The target is a DUF7352 domain-containing protein from Desulfobulbaceae.

Target sequence: MKTIWKFELTPNRLQSIPIPHGGQILTVQTKGDTAPLMWVLVDPDMPVKERYLGIYTTNTALPDDPGHYIGTFQILEGSLEFHLFETTAPPPGAQMIEPDPPLFSDFK

Starting binder, a nanobody numbered sequentially along its chain: AVQLQASGGGFVQPGGSLRLSCAASGFTSSISIINWFRQAPGKEREFVSEIFNFLDITYYADSVKGRFTISRDNSKNTVYLQMNSLRAEDTATYYCAKPKKYKKRENRDYYWGQGTQVTVSS

The predicted pose of the binder on its target:
């Protein structure tokens, strides 16, 4: 029997999340100061499979094939915009640290 | 309860370096913002730097850009401020702080840590 589970995203740009096989990712949202949450329609009896996610900010370069768009969420009252994609490639081992994007200069 | 402890201050000659630490505890969200502020005698407390742990997004006051670097450790419970090329005008008490709510910086209230003194002798 299917149900909807919540998965908390990690602060990493590229990440993997174990989801029951065949799970349908519905959406991503955040409320205020909480971590972004992803809702997935799942059959809890299915074995888990790693799903790969990428998070990108507005006005940054994305890979040529970022995967399937899931949703956009905002933090700091809309001052930070993040876009979630599902990709088929496992994340690389290196952590990426972005410089300040030009659009964040109003945080001074 | 949110607890913040700044440490690592001291005396240094102009051009020298110091590394400040802020140990933070008492919050449950995986999203966190930690700020550094400073206050010289007779002056208003001023923003120095901010780290947002989600994607390690950082911000700096213009007066410290290129000289100061904010970072956090892998356990995510300690934030650092690496201060290089220190000047006499960097002399101040440095505080780490955590916003109570994630509003624009000018409208925030903060939990405050105790300060650590930085003195740059001329």
């Amino acid at each position: 029997m299917k149900t909807i589970w919540k998965f908390e995203l990690t602060p990493n740009r590229l990440q993997s999340i174990p989801i029951p096989h065949g799970g349908q990712i519905l959406t991503v949202q955040t409320k205020g100061d909480t971590a972004p949450l992803m809702w997935v329609l799942v059959d809890p009896d299915m074995p888990v499979k790693e799903r790969y996610l990428g998070i990108y900010t507005t006005n940054t370069a994305l890979p040529d094939d970022p995967g399937h768009y899931i949703g956009t969420f905002q933090i700091l009252e809309g001052s930070l915009e993040f876009h979630l994609f599902e990709t088929t490639a496992p994340p690389p081992g290196a952590q990426m640290i972005e410089p300040d994007p030009p659009l964040f200069s109003d945080f001074k | 309860a949110v607890q913040l402890q700044a440490s690592g201050g001291g005396f240094v000659q102009p051009g020298g370096s110091l590394r400040l630490s802020c140990a933070a505890s008492g919050f449950t969200s995986s999203i966190s913002i930690i700020n550094w502020f400073r206050q010289a005698p007779g002056k208003e407390r001023e923003f120095v730097s901010e780290i947002f742990n989600f994607l390690d997004i950082t911000y700096y006051a213009d007066s410290v850009k290129g000289r100061f670097t904010i970072s956090r450790d892998n356990s995510k419970n300690t934030v650092y401020l690496q201060m290089n090329s220190l000047r006499a005008e960097d002399t101040a008490t440095y505080y780490c702080a955590k916003p109570k709510k994630y509003k624009k910086r000018e409208n925030r209230d903060y939990y405050w840590g105790q300060g650590t003194q930085v003195t740059v002798s001329s």

All structures and binding outcomes described here are computed predictions, and none has been measured experimentally.

In this model, leucine in place of Ile31 and glycine in place of Leu55 appear to leave the binder worse at binding the target. In the parent sequence, Ile31 of CDR1 rests against target Thr34, Ala35 and Ile75. Leu55 of CDR2 lies against target Arg13 and Phe82 and shares a backbone-to-backbone hydrogen bond with target Pro11. The mutant cannot be placed reliably on the target. Glycine removes a nonpolar side chain and may loosen that backbone, although the two edits cannot be judged separately.

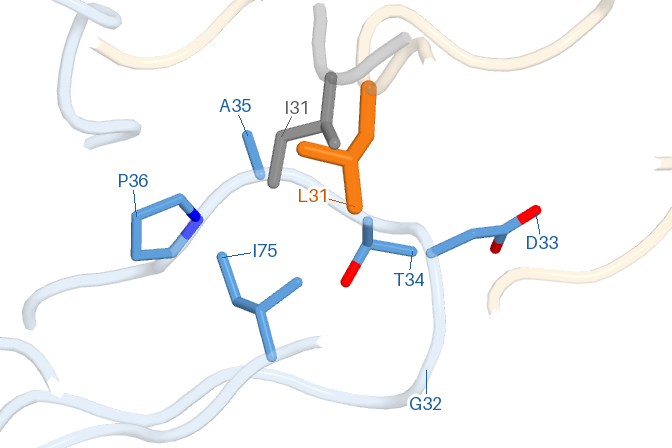
Leucine (orange) in place of binder Ile31 (gray), laid onto the parent pose, with target residues including Thr34, Ala35 and Ile75 in blue. Dashes in these pictures mark polar contacts in a single prediction; the discussion ignores those that don't recur across predictions.

Swapping in tyrosine in place of Asn53 and isoleucine in place of Leu55 is predicted to make a weaker binder. Binder Asn53 only grazes target Pro11, the residue to which the Leu55 backbone is bonded, and the mutant has no dependable binding position. Isoleucine is as hydrophobic as leucine but branches closer to the backbone, so either its shape or the added bulk of tyrosine may disturb this part of CDR2.

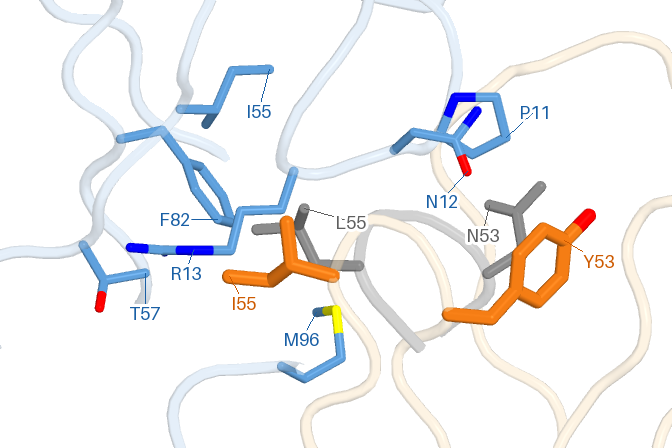
Tyrosine in place of binder Asn53 and isoleucine in place of Leu55, with target Pro11, Arg13 and Phe82.

The mutant with tyrosine in place of Phe54 and leucine in place of Ile57, modelled in complex with the target, is seemingly a weaker binder. Binder Phe54 sits among target Pro11, Pro36, Ile55, Phe73 and Phe82, while binder Ile57 meets target Leu80 and Phe82. The new contacts are uncertain. A hydroxyl could be costly to bury among these nonpolar residues, though the reshaped side chain at 57 may also contribute.

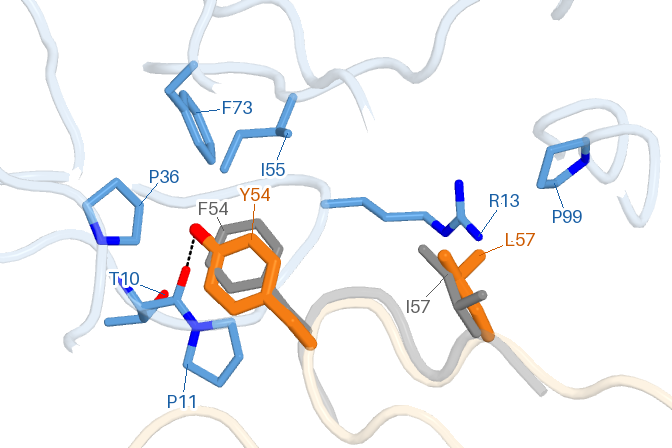
Tyrosine in place of binder Phe54 and leucine in place of Ile57, with target Pro11, Pro36, Ile55 and Phe73.

Serine in place of Leu55 and glutamine in place of Arg105 appear, in the model, to make the binder worse at binding. Binder Arg105, in CDR3, has no consistent contact to lose, so suspicion falls on position 55. A small polar serine would be a poor substitute for leucine against target Phe82 and Arg13, but the mutant's placement is too uncertain to confirm this.

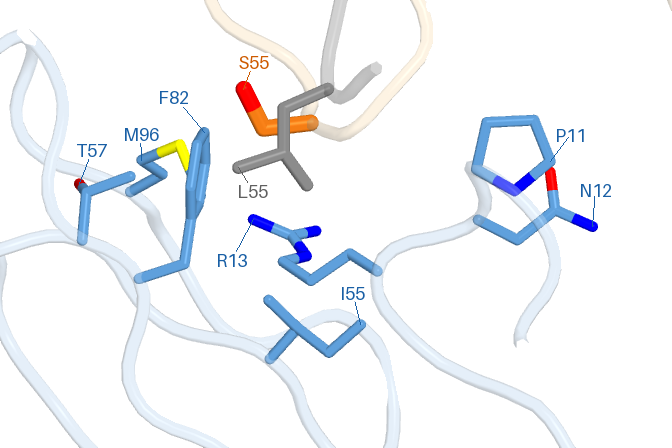
Serine in place of binder Leu55, with target Pro11, Arg13 and Phe82.

Introducing isoleucine in place of Phe52 and arginine in place of Lys104 is expected to give about as good a binder. The ring of binder Phe52 contacts target Ile75, Leu80 and Phe82, whereas isoleucine only skims the first two. Arginine loses the faint contacts of Lys104 with target Glu77 and Ser79. The binder shifts position, and the thinner contacts do not explain why predicted binding holds. Neither edit is kept.

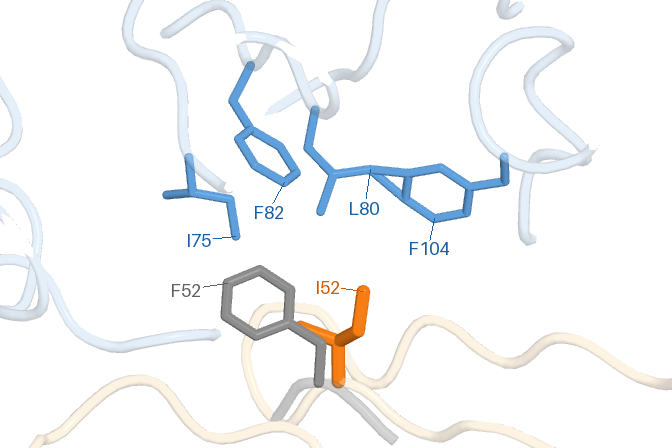
Isoleucine in place of binder Phe52, with target Ile75, Leu80 and Phe82.

Modelled on the target, the mutant with phenylalanine in place of Asn53 and threonine in place of Lys103 is seemingly no different as a binder. Phenylalanine brushes target Pro11 as asparagine does, and threonine keeps the contact with target Glu77, suggesting that a positive charge is not essential there. The binder moves and its Phe52 gains a contact with target Leu76, without evident benefit. The parent sequence stays as it is.

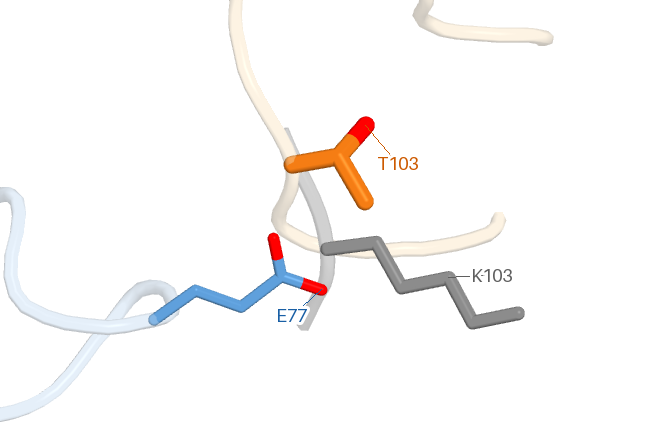
Threonine in place of binder Lys103, with target Glu77.

In this model, valine in place of both Ile31 and Phe54 appears to leave the binder worse at binding the target. No trustworthy arrangement of the complex emerges. Both edits keep hydrophobic character while shortening the side chain. The loss is greater at 54, where valine probably cannot span the target surface from Pro11 to Phe73 and Phe82.

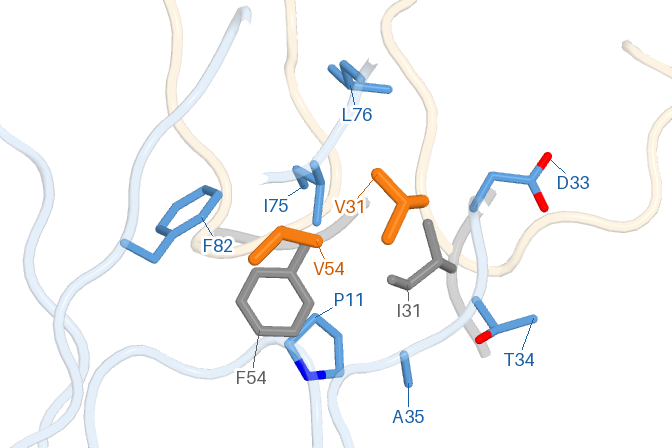
Valine in place of binder Ile31 and Phe54, with target Pro11, Thr34, Ala35, Ile75 and Phe82.

Putting lysine in place of Ile31 and tryptophan in place of Ile57 is predicted to weaken binding. The mutant's position on the target is unresolved. Lysine would bring a charge next to target Ala35 and Ile75, and tryptophan may be too large for the space beside target Leu80 and Phe82. Either could account for the loss, and the starting design remains the parent sequence.

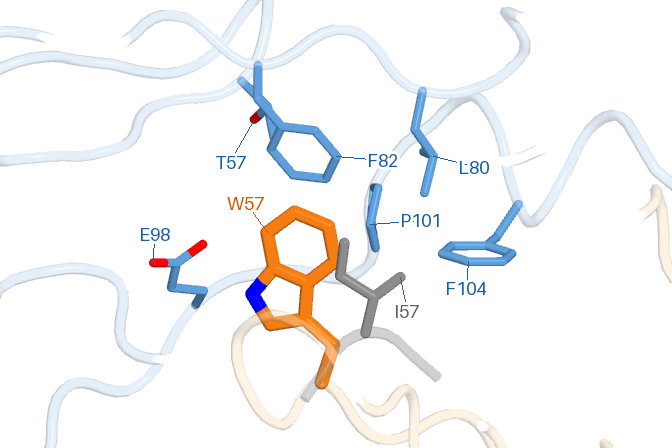
Tryptophan in place of binder Ile57, with target Thr57, Leu80 and Phe82.

The mutant with methionine in place of Phe54 and tryptophan in place of Tyr59, modelled in complex with the target, is seemingly a far stronger binder. Methionine keeps the contacts with target Pro11, Pro36, Phe73 and Phe82, though not Ile55. Tryptophan lies against target Leu80, which tyrosine scarcely reaches. The binder also shifts, and the backbone of its Tyr102 gains a hydrogen bond to target Asp33. A flexible methionine may adapt well to the nonpolar patch while the larger ring covers Leu80, but neither edit can be credited alone. Both enter the parent sequence.

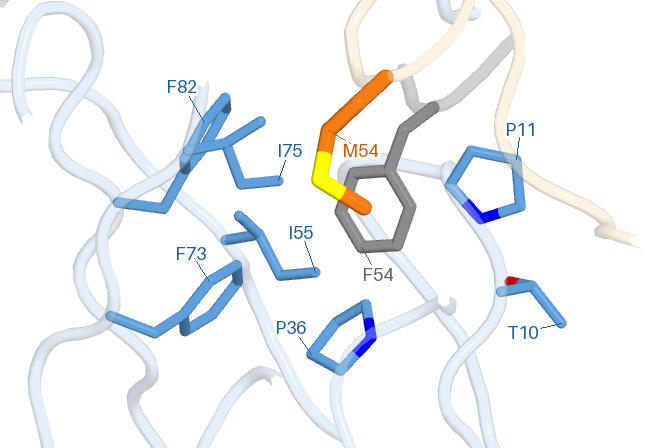
Methionine in place of binder Phe54, with target Pro11, Pro36, Phe73 and Phe82.

Phenylalanine in place of Asn53 and glycine in place of Leu55 appear to leave modelled binding far worse. In the new parent sequence, Asn53 rests on target Pro11, and Leu55 contacts target Arg13, Ile55 and Phe82 while keeping its backbone bond. The mutant cannot be positioned with confidence. Phenylalanine at 53 is tolerated in an earlier mutant, albeit of a different parent, which makes the loss of leucine the likelier cause.

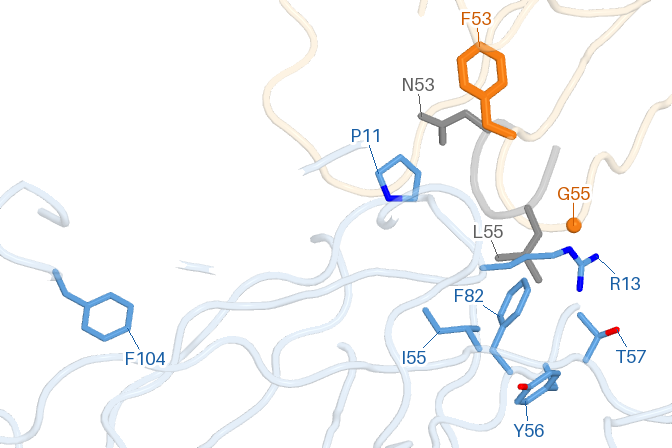
Phenylalanine in place of binder Asn53 and glycine in place of Leu55, with target Pro11, Arg13, Ile55 and Phe82.

Swapping in methionine in place of Asp56 and asparagine in place of Lys103 is expected to leave a roughly equal binder. Neither side chain at 56 engages the target consistently, and asparagine, like lysine, lies against target Glu77. Binder Ser29 gains a hydrogen bond to the backbone of target Ala35, with no clear advantage. Both edited positions seem permissive, and the edits are not carried forward.

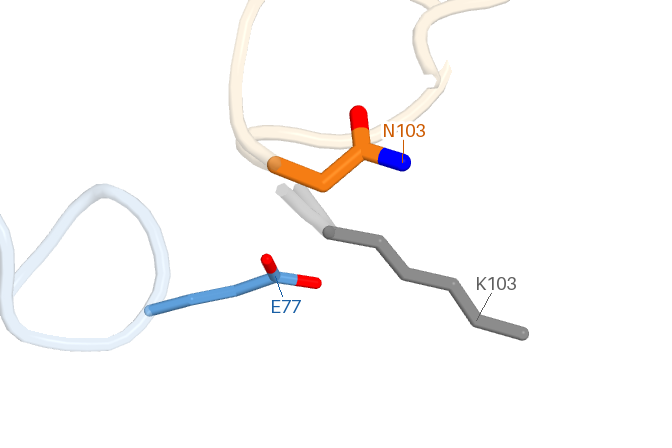
Asparagine in place of binder Lys103, with target Glu77.

With leucine in place of Ile31 and serine in place of Phe52, the modelled mutant is seemingly a far weaker binder. In the parent sequence, Ile31 contacts target Asp33, Thr34 and Ala35, and Phe52 covers target Ile75, Leu80 and Phe82. The mutant yields no reliable contacts. Since a mutant with isoleucine at 52 holds its ground, this surface may accept another hydrophobic residue but not a small polar one. A contribution from the edit at 31 is not excluded.

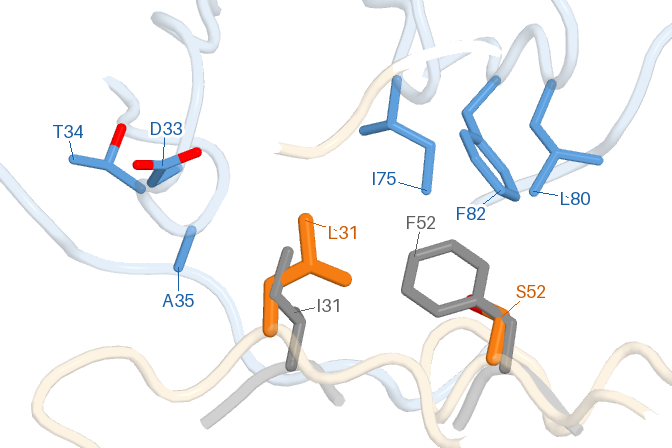
Leucine in place of binder Ile31 and serine in place of Phe52, with target Thr34, Ala35, Ile75, Leu80 and Phe82.

In this model, phenylalanine in place of Met54 and glycine in place of Leu55 appear to leave the binder much worse at binding the target. The complex is again poorly defined. Phenylalanine restores the starting residue and may undo part of the earlier gain, while glycine removes the side chain that meets target Arg13, Ile55 and Phe82. Glycine at 55 fares badly with three different partner edits, which suggests that it is itself harmful.

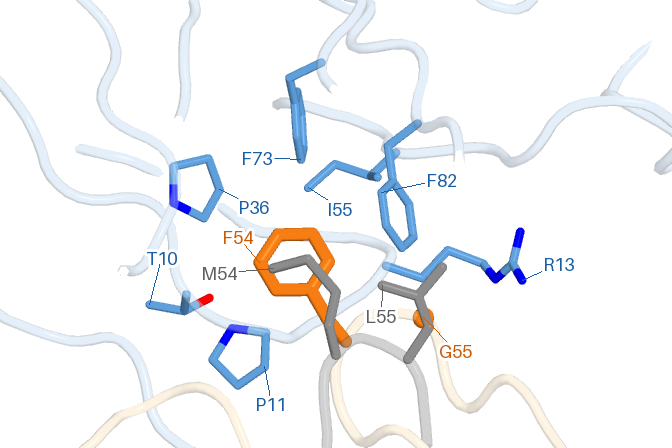
Phenylalanine in place of binder Met54 and glycine in place of Leu55, with target Pro11, Arg13, Phe73 and Phe82.

Introducing leucine in place of Ile31 and threonine in place of Lys103 is predicted to make a stronger binder. Leucine stays against target Thr34 and Ala35 but loses Asp33, and threonine maintains the contact with target Glu77. These contacts do not explain the gain. The result does suggest that the earlier mutants containing Leu31 suffer mainly from their accompanying edits. Both edits join the parent sequence.

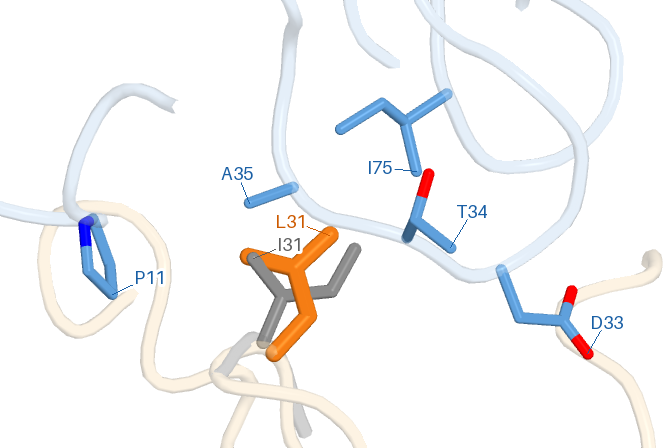
Leucine in place of binder Ile31, with target Asp33, Thr34 and Ala35.

The mutant with tryptophan in place of Leu55 and arginine in place of Lys101, modelled with the target, is seemingly a far weaker binder. It settles into no convincing position. Binder Lys101 makes only glancing contact with target Asp33, and arginine preserves its charge. Tryptophan is thus the more plausible cause, since its bulk could crowd target Arg13, Ile55 and Phe82 and strain the backbone bond to Pro11.

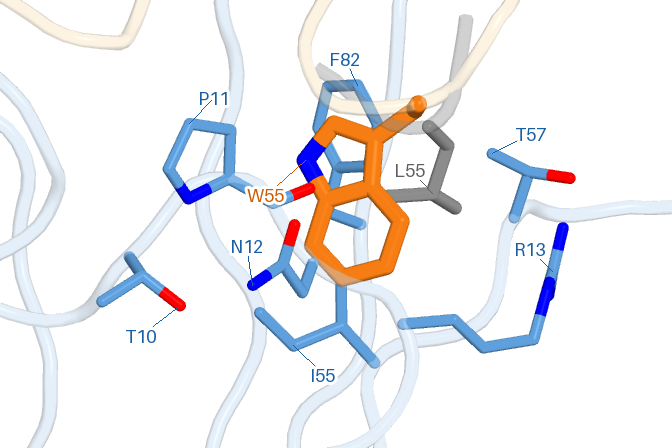
Tryptophan in place of binder Leu55, laid onto the parent pose, with target Pro11, Arg13, Ile55 and Phe82.

Arginine in place of Ser30 and glutamate in place of Met54 appear to leave computed binding far worse. Binder Ser30 forms a hydrogen bond with target Glu8, and Met54 lies among target Pro11, Ile55, Phe73 and Phe82. The mutant's contacts cannot be assigned. Burying glutamate in that nonpolar patch is probably costly, and arginine, although opposite in charge to Glu8, may be too long to reproduce the serine's bond.

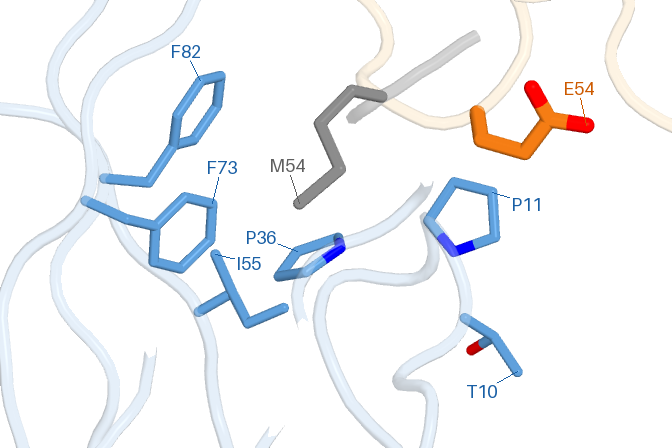
Glutamate in place of binder Met54, laid onto the parent pose, with target Pro11, Ile55, Phe73 and Phe82.

Swapping in leucine in place of Tyr102 and lysine in place of Thr103 is expected to give a stronger binder. Leucine keeps both the contact and the backbone hydrogen bond with target Asp33, so the aromatic ring seems dispensable. The restored lysine lies against target Glu77, as threonine does. Elsewhere, binder Ser30 gains a hydrogen bond to the backbone of target Ala35, which may help, though the gain cannot be assigned to either edit. Both are kept.

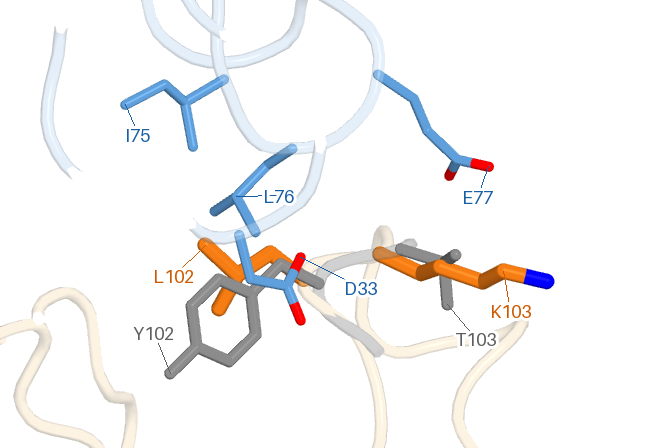
Leucine in place of binder Tyr102 and lysine in place of Thr103, with target Asp33, Leu76 and Glu77.

This mutant is the best of the series. It is predicted to bind far better than the starting design, with moderate confidence in the modelled interface. Relative to the start, it has leucine in place of Ile31, methionine in place of Phe54, tryptophan in place of Tyr59 and leucine in place of Tyr102.

Final sequence: AVQLQASGGGFVQPGGSLRLSCAASGFTSSLSIINWFRQAPGKEREFVSEIFNMLDITWYADSVKGRFTISRDNSKNTVYLQMNSLRAEDTATYYCAKPKKLKKRENRDYYWGQGTQVTVSS

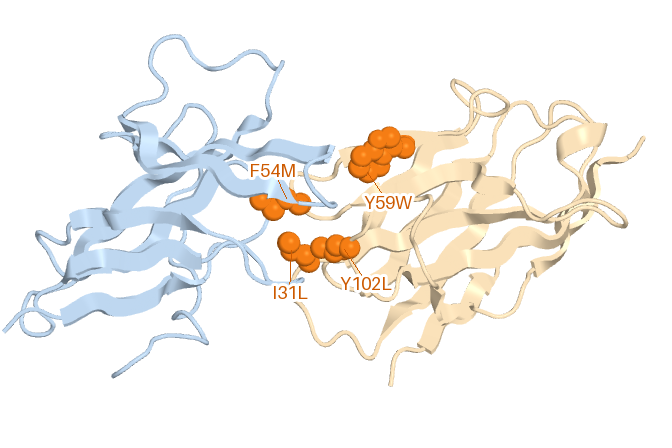
The final complex, with the target in pale blue, the binder in pale orange and the side chains that differ from the start as orange spheres.

The predictions favor a binder whose CDR2 covers the target's nonpolar strand residues and neighboring prolines. At binder position 54 they favor methionine, against target Pro11, Pro36, Ile55, Phe73 and Phe82, paired with tryptophan at 59 on target Leu80. Position 55 is best left as leucine, with its backbone bonded to target Pro11, since every mutant replacing it is predicted to be weaker. Hydrophobic residues at 52 and 57, here phenylalanine and isoleucine, complete the cover of target Ile75, Leu80 and Phe82.

Around this core, the favored CDR1 has serines at 29 and 30 that hydrogen-bond to target Glu8 and the backbone of Asp33 and Ala35. It also has aliphatic side chains at 31 and 33, against the target's Asp33 to Ala35 loop and Leu76 respectively. In CDR3, the backbones of Leu102 and Lys104 bond to target Asp33 and Glu77, while position 103 accepts lysine, threonine or asparagine.

Because the edits come in pairs, the features to avoid are inferred. The predictions disfavor glycine, serine, isoleucine or tryptophan at binder position 55, and a charged, hydroxyl-bearing or short side chain at 54. They also weigh against serine at 52 and, less clearly, lysine at 31 and large replacements at 30 or 57.